Student: What surface of the target does this nanobody cover?

Tutor: A mostly helical face of a carrier domain-containing protein from Flavobacteriales, where hydrophobic side chains lie among glutamates, along with some adjoining loops. Every structure and binding effect we discuss is computed, not measured.

Student: The target sequence is: MENQEEVYEKVYGIIADIAECDVKDLSPDTDLSNEMGVTSLMGLEVLVELERNFEVSLDEEILIKMTTPKDIVAILNEELAN

The starting nanobody, our first template, is: QVQLQESGGGLVQAGGSLRLSCAVSGSVSSVDATGWYRQAPGKQREFVASIIVNGRIYYRDSVKGRFTISRDNAKNTVYLQMNSLKPEDTAVYYCNAKSLVSPDSLEFHSYWGQGTQVTVSS

Backbone model:
């Protein structure tokens, strides 16, 4: 059973590393593109890092749904169910 | 449109090595990430390694130090050098390419090869 706080911490760490920002500046509703300057290439890197950390393969429609950390966690919860 | 063709799979004893190749053709300049994924029978497809157009490389933790991904731009070919192979590495290995729709879009297209079988016997 995945602890939601643990999932958020991993997601925040990935975003902070790629966007070169402080995890303290991230919240579930942070708009990654508009608030943190996440570019399309950075978004692709976040997706790849999510695949690495959670040991999954994510479909191409996922990236457009990754607007906030909350969105990313919802995607991961769905992918990890089963 | 991007086409991918894997090669180099086969049967090898534990501790052995294989080098997988992925020939990339078509709109090769539009590819923003190339990588390797694998799927064992009855399991979901899982990440192995990826190389981003900016040069960053990512590895699944269990293969780090044993596998090396590389790209030959002149040949439009991506390689996966697999050393110290274990029976757990047995799977069909797929090459994947991701191509962003535009620099300002969070949309990408994903292209897959047909896969190459890697079997590691103990």
């Amino acid at each position: 059973m995945e602890n939601q706080e643990e999932v958020y911490e991993k997601v925040y760490g990935i975003i902070a590393d790629i966007a070169e920002c402080d995890v303290k500046d991230l919240s579930p509703d942070t708009d990654l593109s508009n608030e943190m300057g996440v570019t399309s290439l950075m978004g692709l890197e976040v997706l790849v890092e999510l695949e690495r950390n959670f040991e999954v393969s994510l479909d191409e429609e996922i990236l457009i749904k990754m607007t906030t950390p909350k969105d990313i966690v919802a995607i991961l919860n769905e992918e990890l169910a089963n | 449109q991007v086409q991918l063709q894997e090669s180099g799979g086969g049967l090898v004893q534990a501790g052995g090595s294989l080098r997988l190749s992925c020939a990339v053709s078509g709109s090769v300049s539009s590819v923003d990430a190339t990588g390797w994924y694998r799927q064992a029978p009855g399991k979901q497809r899982e990440f192995v390694a990826s190389i981003i157009v900016n040069g960053r490389i990512y590895y699944r933790d269990s293969v780090k130090g044993r596998f090396t991904i590389s790209r030959d731009n002149a040949k439009n070919t991506v390689y996966l050098q697999m050393n110290s192979l274990k029976p757990e590495d047995t799977a069909v290995y797929y090459c994947n390419a991701k191509s962003l729709v535009s620099p300002d879009s969070l949309e990408f297209h994903s292209y897959w090869g047909q896969g190459t079988q890697v079997t590691v016997s103990s």

Numbering runs sequentially along each chain, with no antibody scheme. In the binder's CDR2, Ile52 rests against target Val48. What does the mutation Ile52 to Arg do?

Tutor: It brings a large predicted loss. No reliable pose emerges, so I can only infer that a long, charged side chain suits this hydrophobic spot poorly.

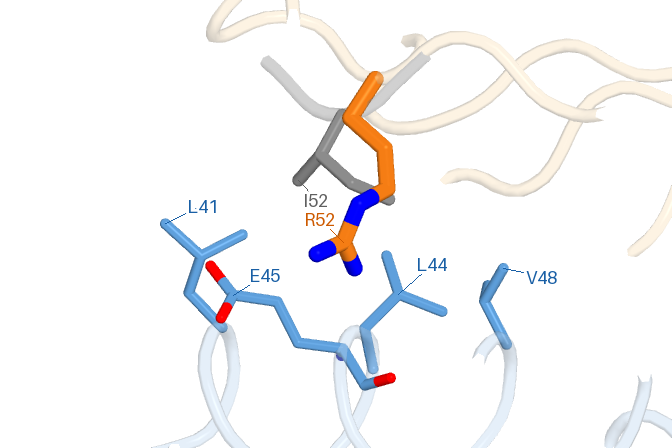
Ile52 to Arg, with the old side chain gray, the new one orange, and target Leu41, Leu44, Glu45 and Val48 blue. Throughout, dashed lines are the polar contacts of just the one model drawn; the text follows the consensus of the predictions, so the two can differ.

Student: Asp104, in the binder's CDR3, only grazes target Ser40. What about Asp104 to Tyr?

Tutor: Predicted binding is essentially unchanged. The ring also just brushes Ser40, apparently finding little to hold.

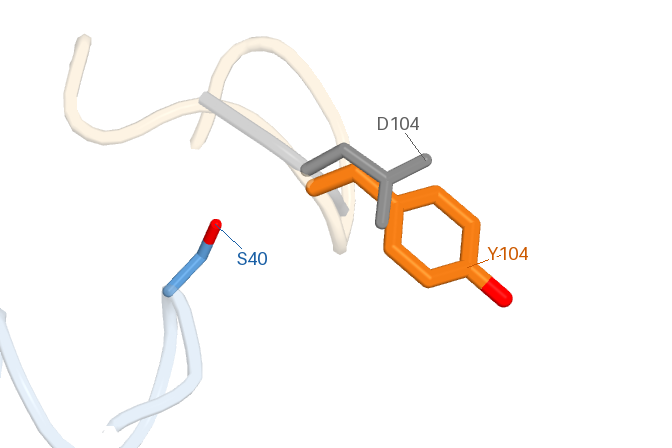
Asp104 to Tyr beside target Ser40.

Student: And Asp104 to Asn, at that same light contact?

Tutor: The prediction stays level. Asn remains at the fringe of Ser40, suggesting that the charge here matters little.

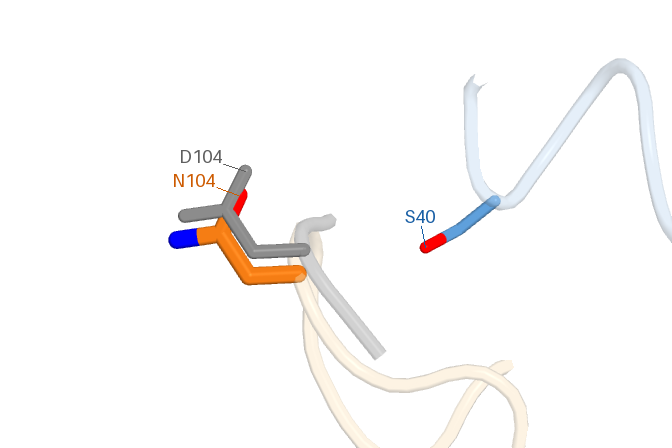
Asp104 to Asn beside target Ser40.

Student: Binder Leu106, in CDR3, forms a backbone hydrogen bond with target Ile64. How does Leu106 to Phe fare?

Tutor: It is predicted to bind more tightly and becomes the template. The backbone bond stays, while the ring packs against target Ser33, Thr39, Ser40 and Leu63. It probably covers a surface that leucine scarcely reaches.

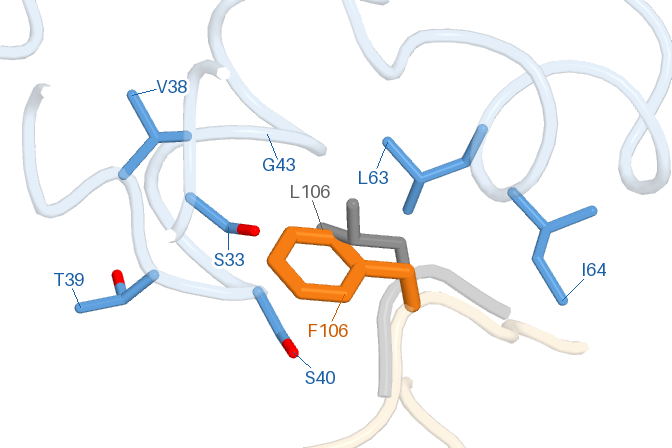
Leu106 to Phe among target Ser33, Thr39, Ser40, Leu63 and Ile64.

Student: Asp32, in the binder's CDR1, lightly touches target Leu41 and Leu44. What happens with Asp32 to Tyr?

Tutor: A predicted loss. Tyr gets no real purchase on either leucine, and binder Val53 and Leu100 come away from Leu41. The ring may disturb neighboring loops, though contacts also form elsewhere.

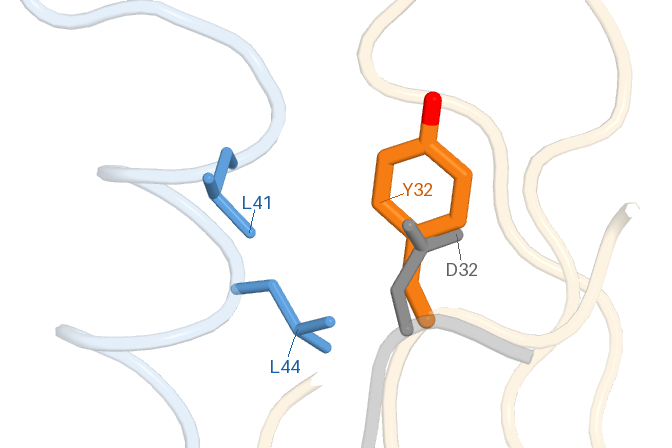
Asp32 to Tyr near target Leu41 and Leu44.

Student: Binder Phe108, in CDR3, lies against target Leu44, Leu47, Glu60 and Leu63. What of Phe108 to Asn?

Tutor: That variant is predicted to bind far more weakly. Asn hydrogen-bonds to the Glu60 backbone but gives up Leu44 and Leu47, and binder Phe106 loses packing too. A small polar group seems a poor cover for these leucines.

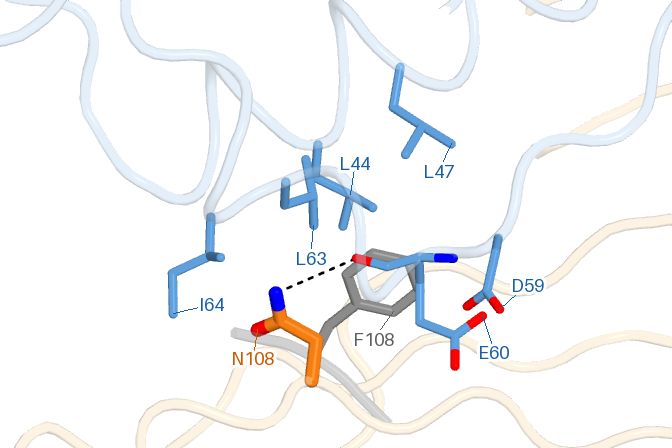
Phe108 to Asn near target Leu44, Leu47, Glu60 and Leu63.

Student: Also in CDR3, binder Lys98 touches target Leu44 and forms a salt bridge with Glu51. How about Lys98 to Arg?

Tutor: This gives a predicted gain and joins Phe106 in the template. Arg keeps both interactions and adds a hydrogen bond to the backbone of target Leu58. Its broad guanidinium group can likely serve Glu51 and that backbone at once.

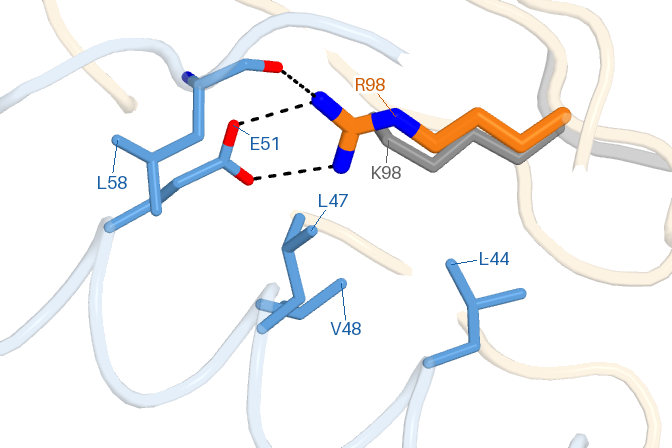
Lys98 to Arg with target Leu44, Glu51 and Leu58.

Student: Binder Phe106 now contacts target Ser33, Val38, Thr39 and Ser40, with backbone bonds to Ser40 and Ile64. Suppose we take Phe106 to Leu?

Tutor: The reversal is predicted to bind more weakly. Leu only skims Ser40, Leu63 and Ile64, which supports the idea that the ring's reach matters.

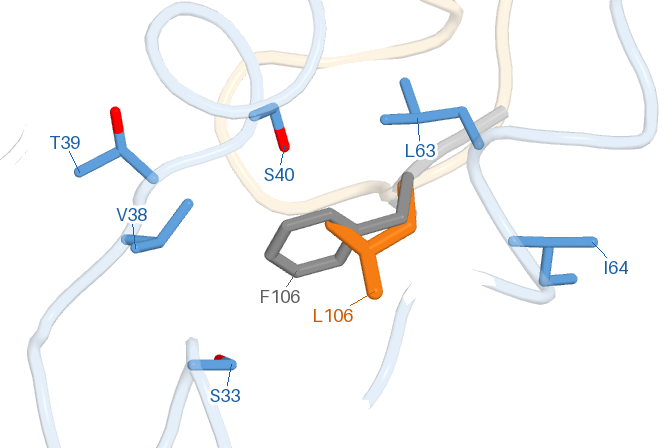
Phe106 to Leu near target Ser33, Val38, Thr39, Ser40 and Ile64.

Student: Binder Ser110, late in CDR3, touches target Glu60 and bonds to it through the backbone. What does Ser110 to Asp do?

Tutor: The result is a predicted loss. Those contacts persist, but binder Tyr37 and Arg45 stop packing against target Ser57. A negative charge beside Glu60 may be unfavorable.

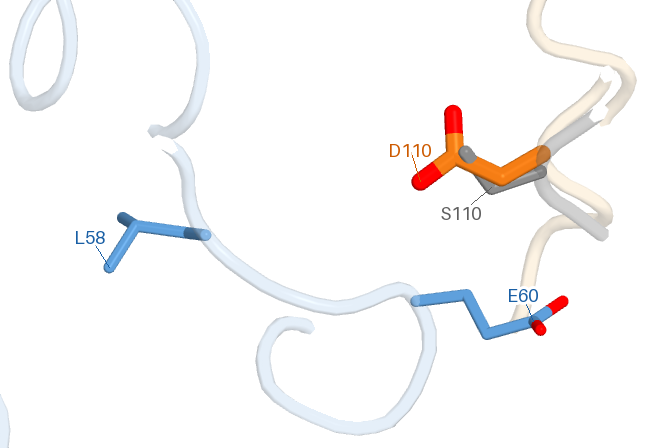
Ser110 to Asp beside target Leu58 and Glu60.

Student: Binder Leu100, in CDR3, sits on target Ser40, Leu41 and Leu44. And Leu100 to Trp?

Tutor: The predicted loss is large. Trp keeps Ser40 and Leu41 but misses Leu44, and binder Val53 leaves Leu41. The indole is probably too bulky to settle as leucine does.

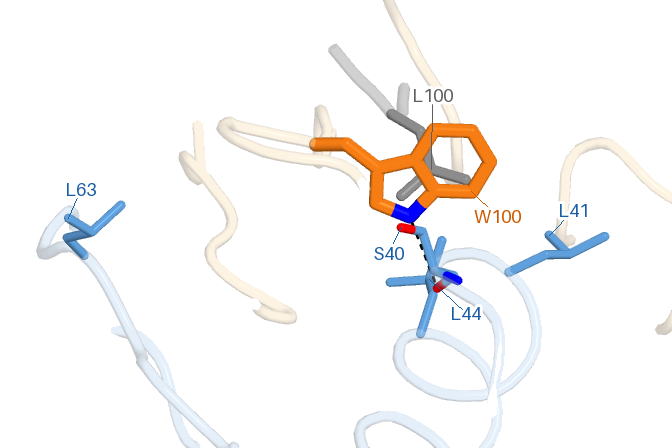
Leu100 to Trp against target Ser40, Leu41 and Leu44.

Student: Ser50, in the binder's CDR2, hardly reaches target Val48. What follows from Ser50 to Lys?

Tutor: Much weaker predicted binding. Lys does pack against Val48, but binder Leu100 loses target Leu44. I suspect it crowds the interface and puts a charge in hydrophobic surroundings.

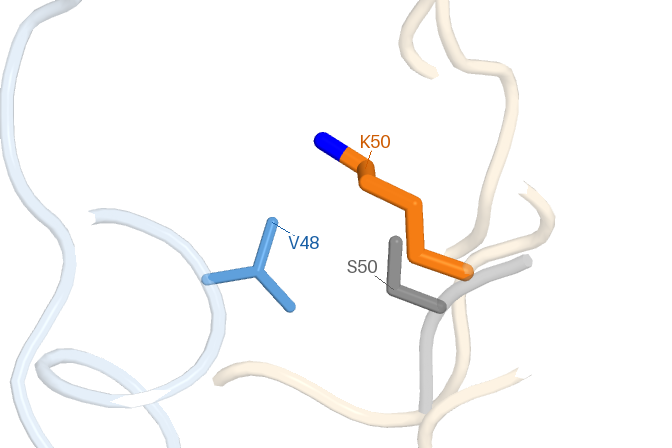
Ser50 to Lys beside target Val48.

Student: Back to binder Phe108, on target Leu44, Leu47, Glu60 and Leu63. How does Phe108 to Leu compare?

Tutor: It yields a predicted gain, so the template now carries Arg98, Phe106 and Leu108. Leu keeps those contacts except Leu47, while binder Ala33 gains target Leu44 and Phe106 packs against Ile64. Other contacts lapse, so the reason is uncertain. Perhaps a smaller side chain fits better, provided it stays hydrophobic.

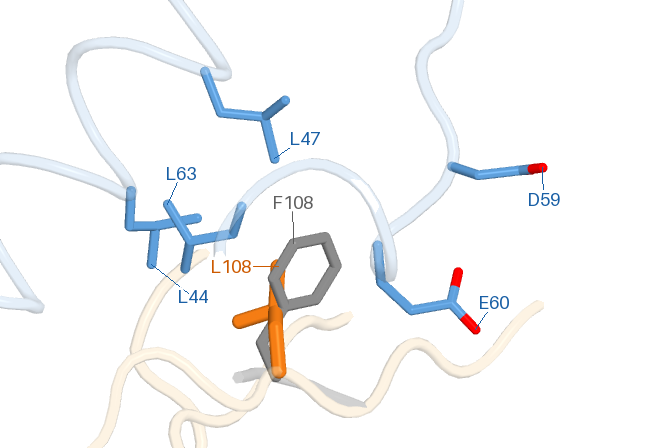
Phe108 to Leu among target Leu44, Leu47, Glu60 and Leu63.

Student: Binder Ala33, in CDR1, now touches target Leu44. What about Ala33 to Ile?

Tutor: Predicted binding weakens. Ile adds target Val48, but binder Val53 and Leu100 lose Leu41, and Phe47 loses its backbone bond with target Val56. The extra bulk may shift how the binder sits.

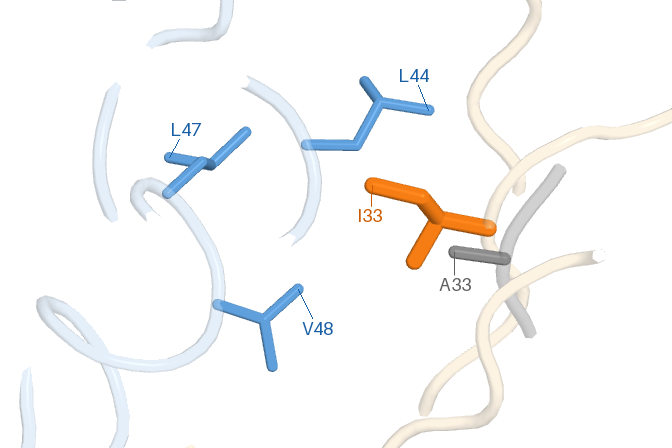
Ala33 to Ile near target Leu44, Leu47 and Val48.

Student: Binder Ile52 currently packs against target Glu45 and Val48. What comes of Ile52 to Tyr?

Tutor: A steep predicted loss. Tyr also reaches target Leu44, but binder Ala33 loses that contact, and Tyr37 stops packing against target Glu51 and Ser57. Taken with the Arg variant, this suggests there is little room for a larger residue.

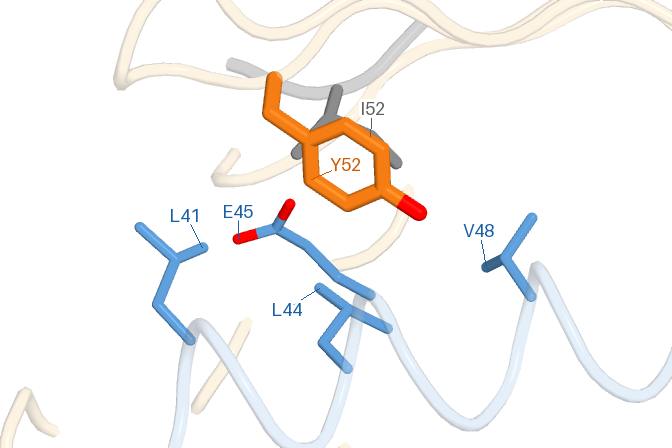
Ile52 to Tyr near target Leu41, Leu44, Glu45 and Val48.

Student: In this template, binder Ser110 simply rests on target Glu60. And Ser110 to His?

Tutor: It is predicted to bind more weakly. His adds target Asp59 and a backbone bond to Glu60, but binder Arg98 loses its bond to target Leu58, and Arg45 its backbone bond with Ser57. Since Asp also loses here, size may matter as well as charge.

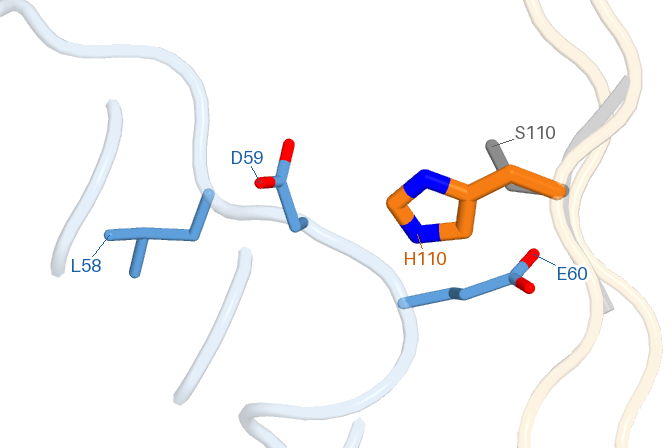
Ser110 to His beside target Leu58, Asp59 and Glu60.

Student: Binder Phe106 now lies on target Thr39, Ser40, Leu63 and Ile64. What does Phe106 to Tyr change?

Tutor: Little in predicted binding, so Phe stays. Tyr hydrogen-bonds to the backbone of target Val38 but no longer packs against Leu63. Either aromatic ring seems to serve.

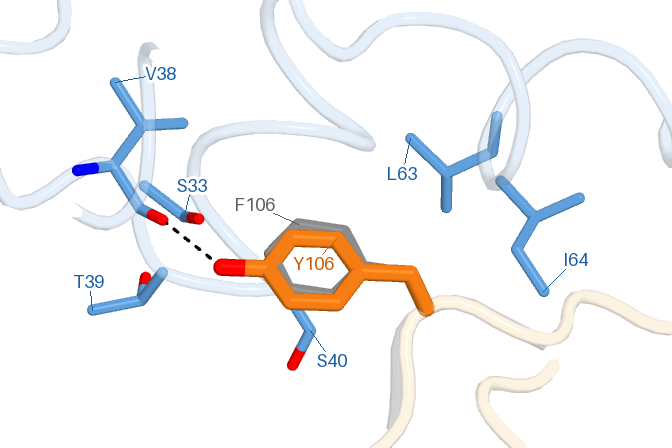
Phe106 to Tyr among target Val38, Thr39, Ser40, Leu63 and Ile64.

Student: Binder Arg98 engages target Leu44, Glu51 and the Leu58 backbone. How does Arg98 to Phe fare?

Tutor: Predicted binding falls sharply. Phe retains Leu44 but can form neither the salt bridge nor the hydrogen bond, so those polar links probably matter more than packing here.

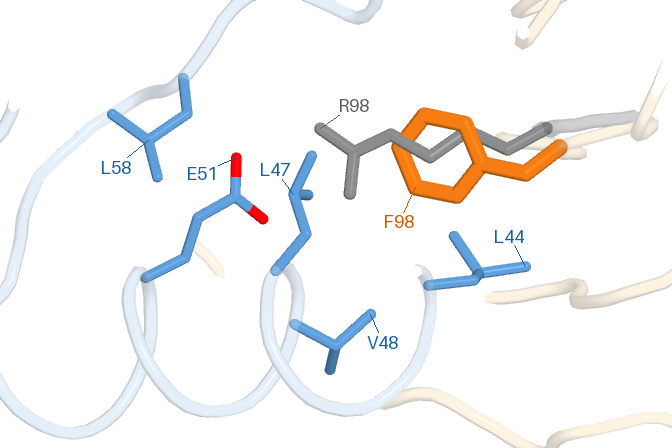
Arg98 to Phe near target Leu44, Glu51 and Leu58.

Student: Tyr59, in the binder's CDR2, is only just in contact with target Arg52. What about Tyr59 to Gln?

Tutor: The prediction hardly moves, and the template stands. Gln is equally peripheral to Arg52. Binder Ile52 and Tyr58 shed some packing, without evident cost.

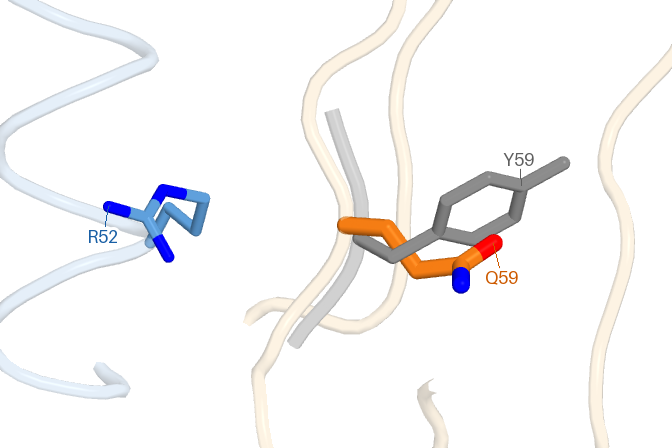
Tyr59 to Gln beside target Arg52.

Student: Which design comes out best overall?

Tutor: The one combining Leu106 to Phe, Lys98 to Arg and Phe108 to Leu. It is predicted to bind far more tightly than the starting nanobody, with a confidently modelled interface.

Its sequence is: QVQLQESGGGLVQAGGSLRLSCAVSGSVSSVDATGWYRQAPGKQREFVASIIVNGRIYYRDSVKGRFTISRDNAKNTVYLQMNSLKPEDTAVYYCNARSLVSPDSFELHSYWGQGTQVTVSS

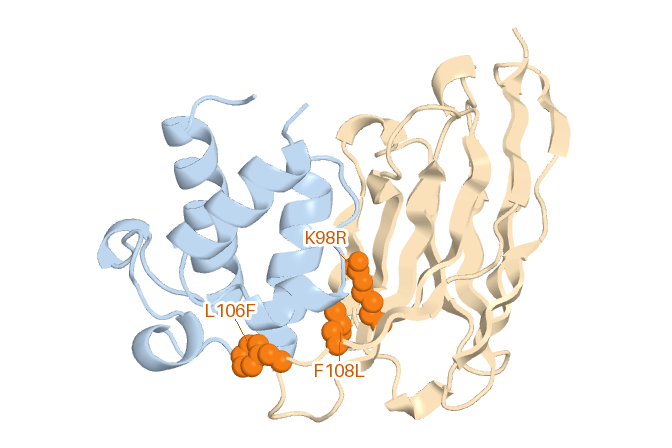
The final complex, with the target pale blue, the binder pale orange and the side chains that differ from the start as orange spheres.

Student: So what does this target want from a binder?

Tutor: The predictions favor moderately sized hydrophobic side chains over target Leu41, Leu44, Val48 and Leu63, supplied by binder Ile52, Leu100 and Leu108. They favor an aromatic ring at binder position 106, against target Thr39, Ser40 and Ile64, and Arg at 98, linking target Glu51 to the Leu58 backbone.

Around these, binder Tyr37 hydrogen-bonds to target Glu51, Asn54 and Tyr58 to Glu45, and Arg45 to Ser57. Binder Phe47 covers target Val48, while Arg60 and Asp61 pair with target Glu55 and Arg52, respectively. No variant tests these binder residues directly.

Binder positions 59 and 104 appear tolerant, whereas 33, 50 and 110 do best staying small. The predictions argue against more bulk at 32, 52 or 100, a small polar residue at 108, and giving up the positive charge at 98. A side chain that adds contacts can still bring a predicted loss when its neighbors surrender theirs.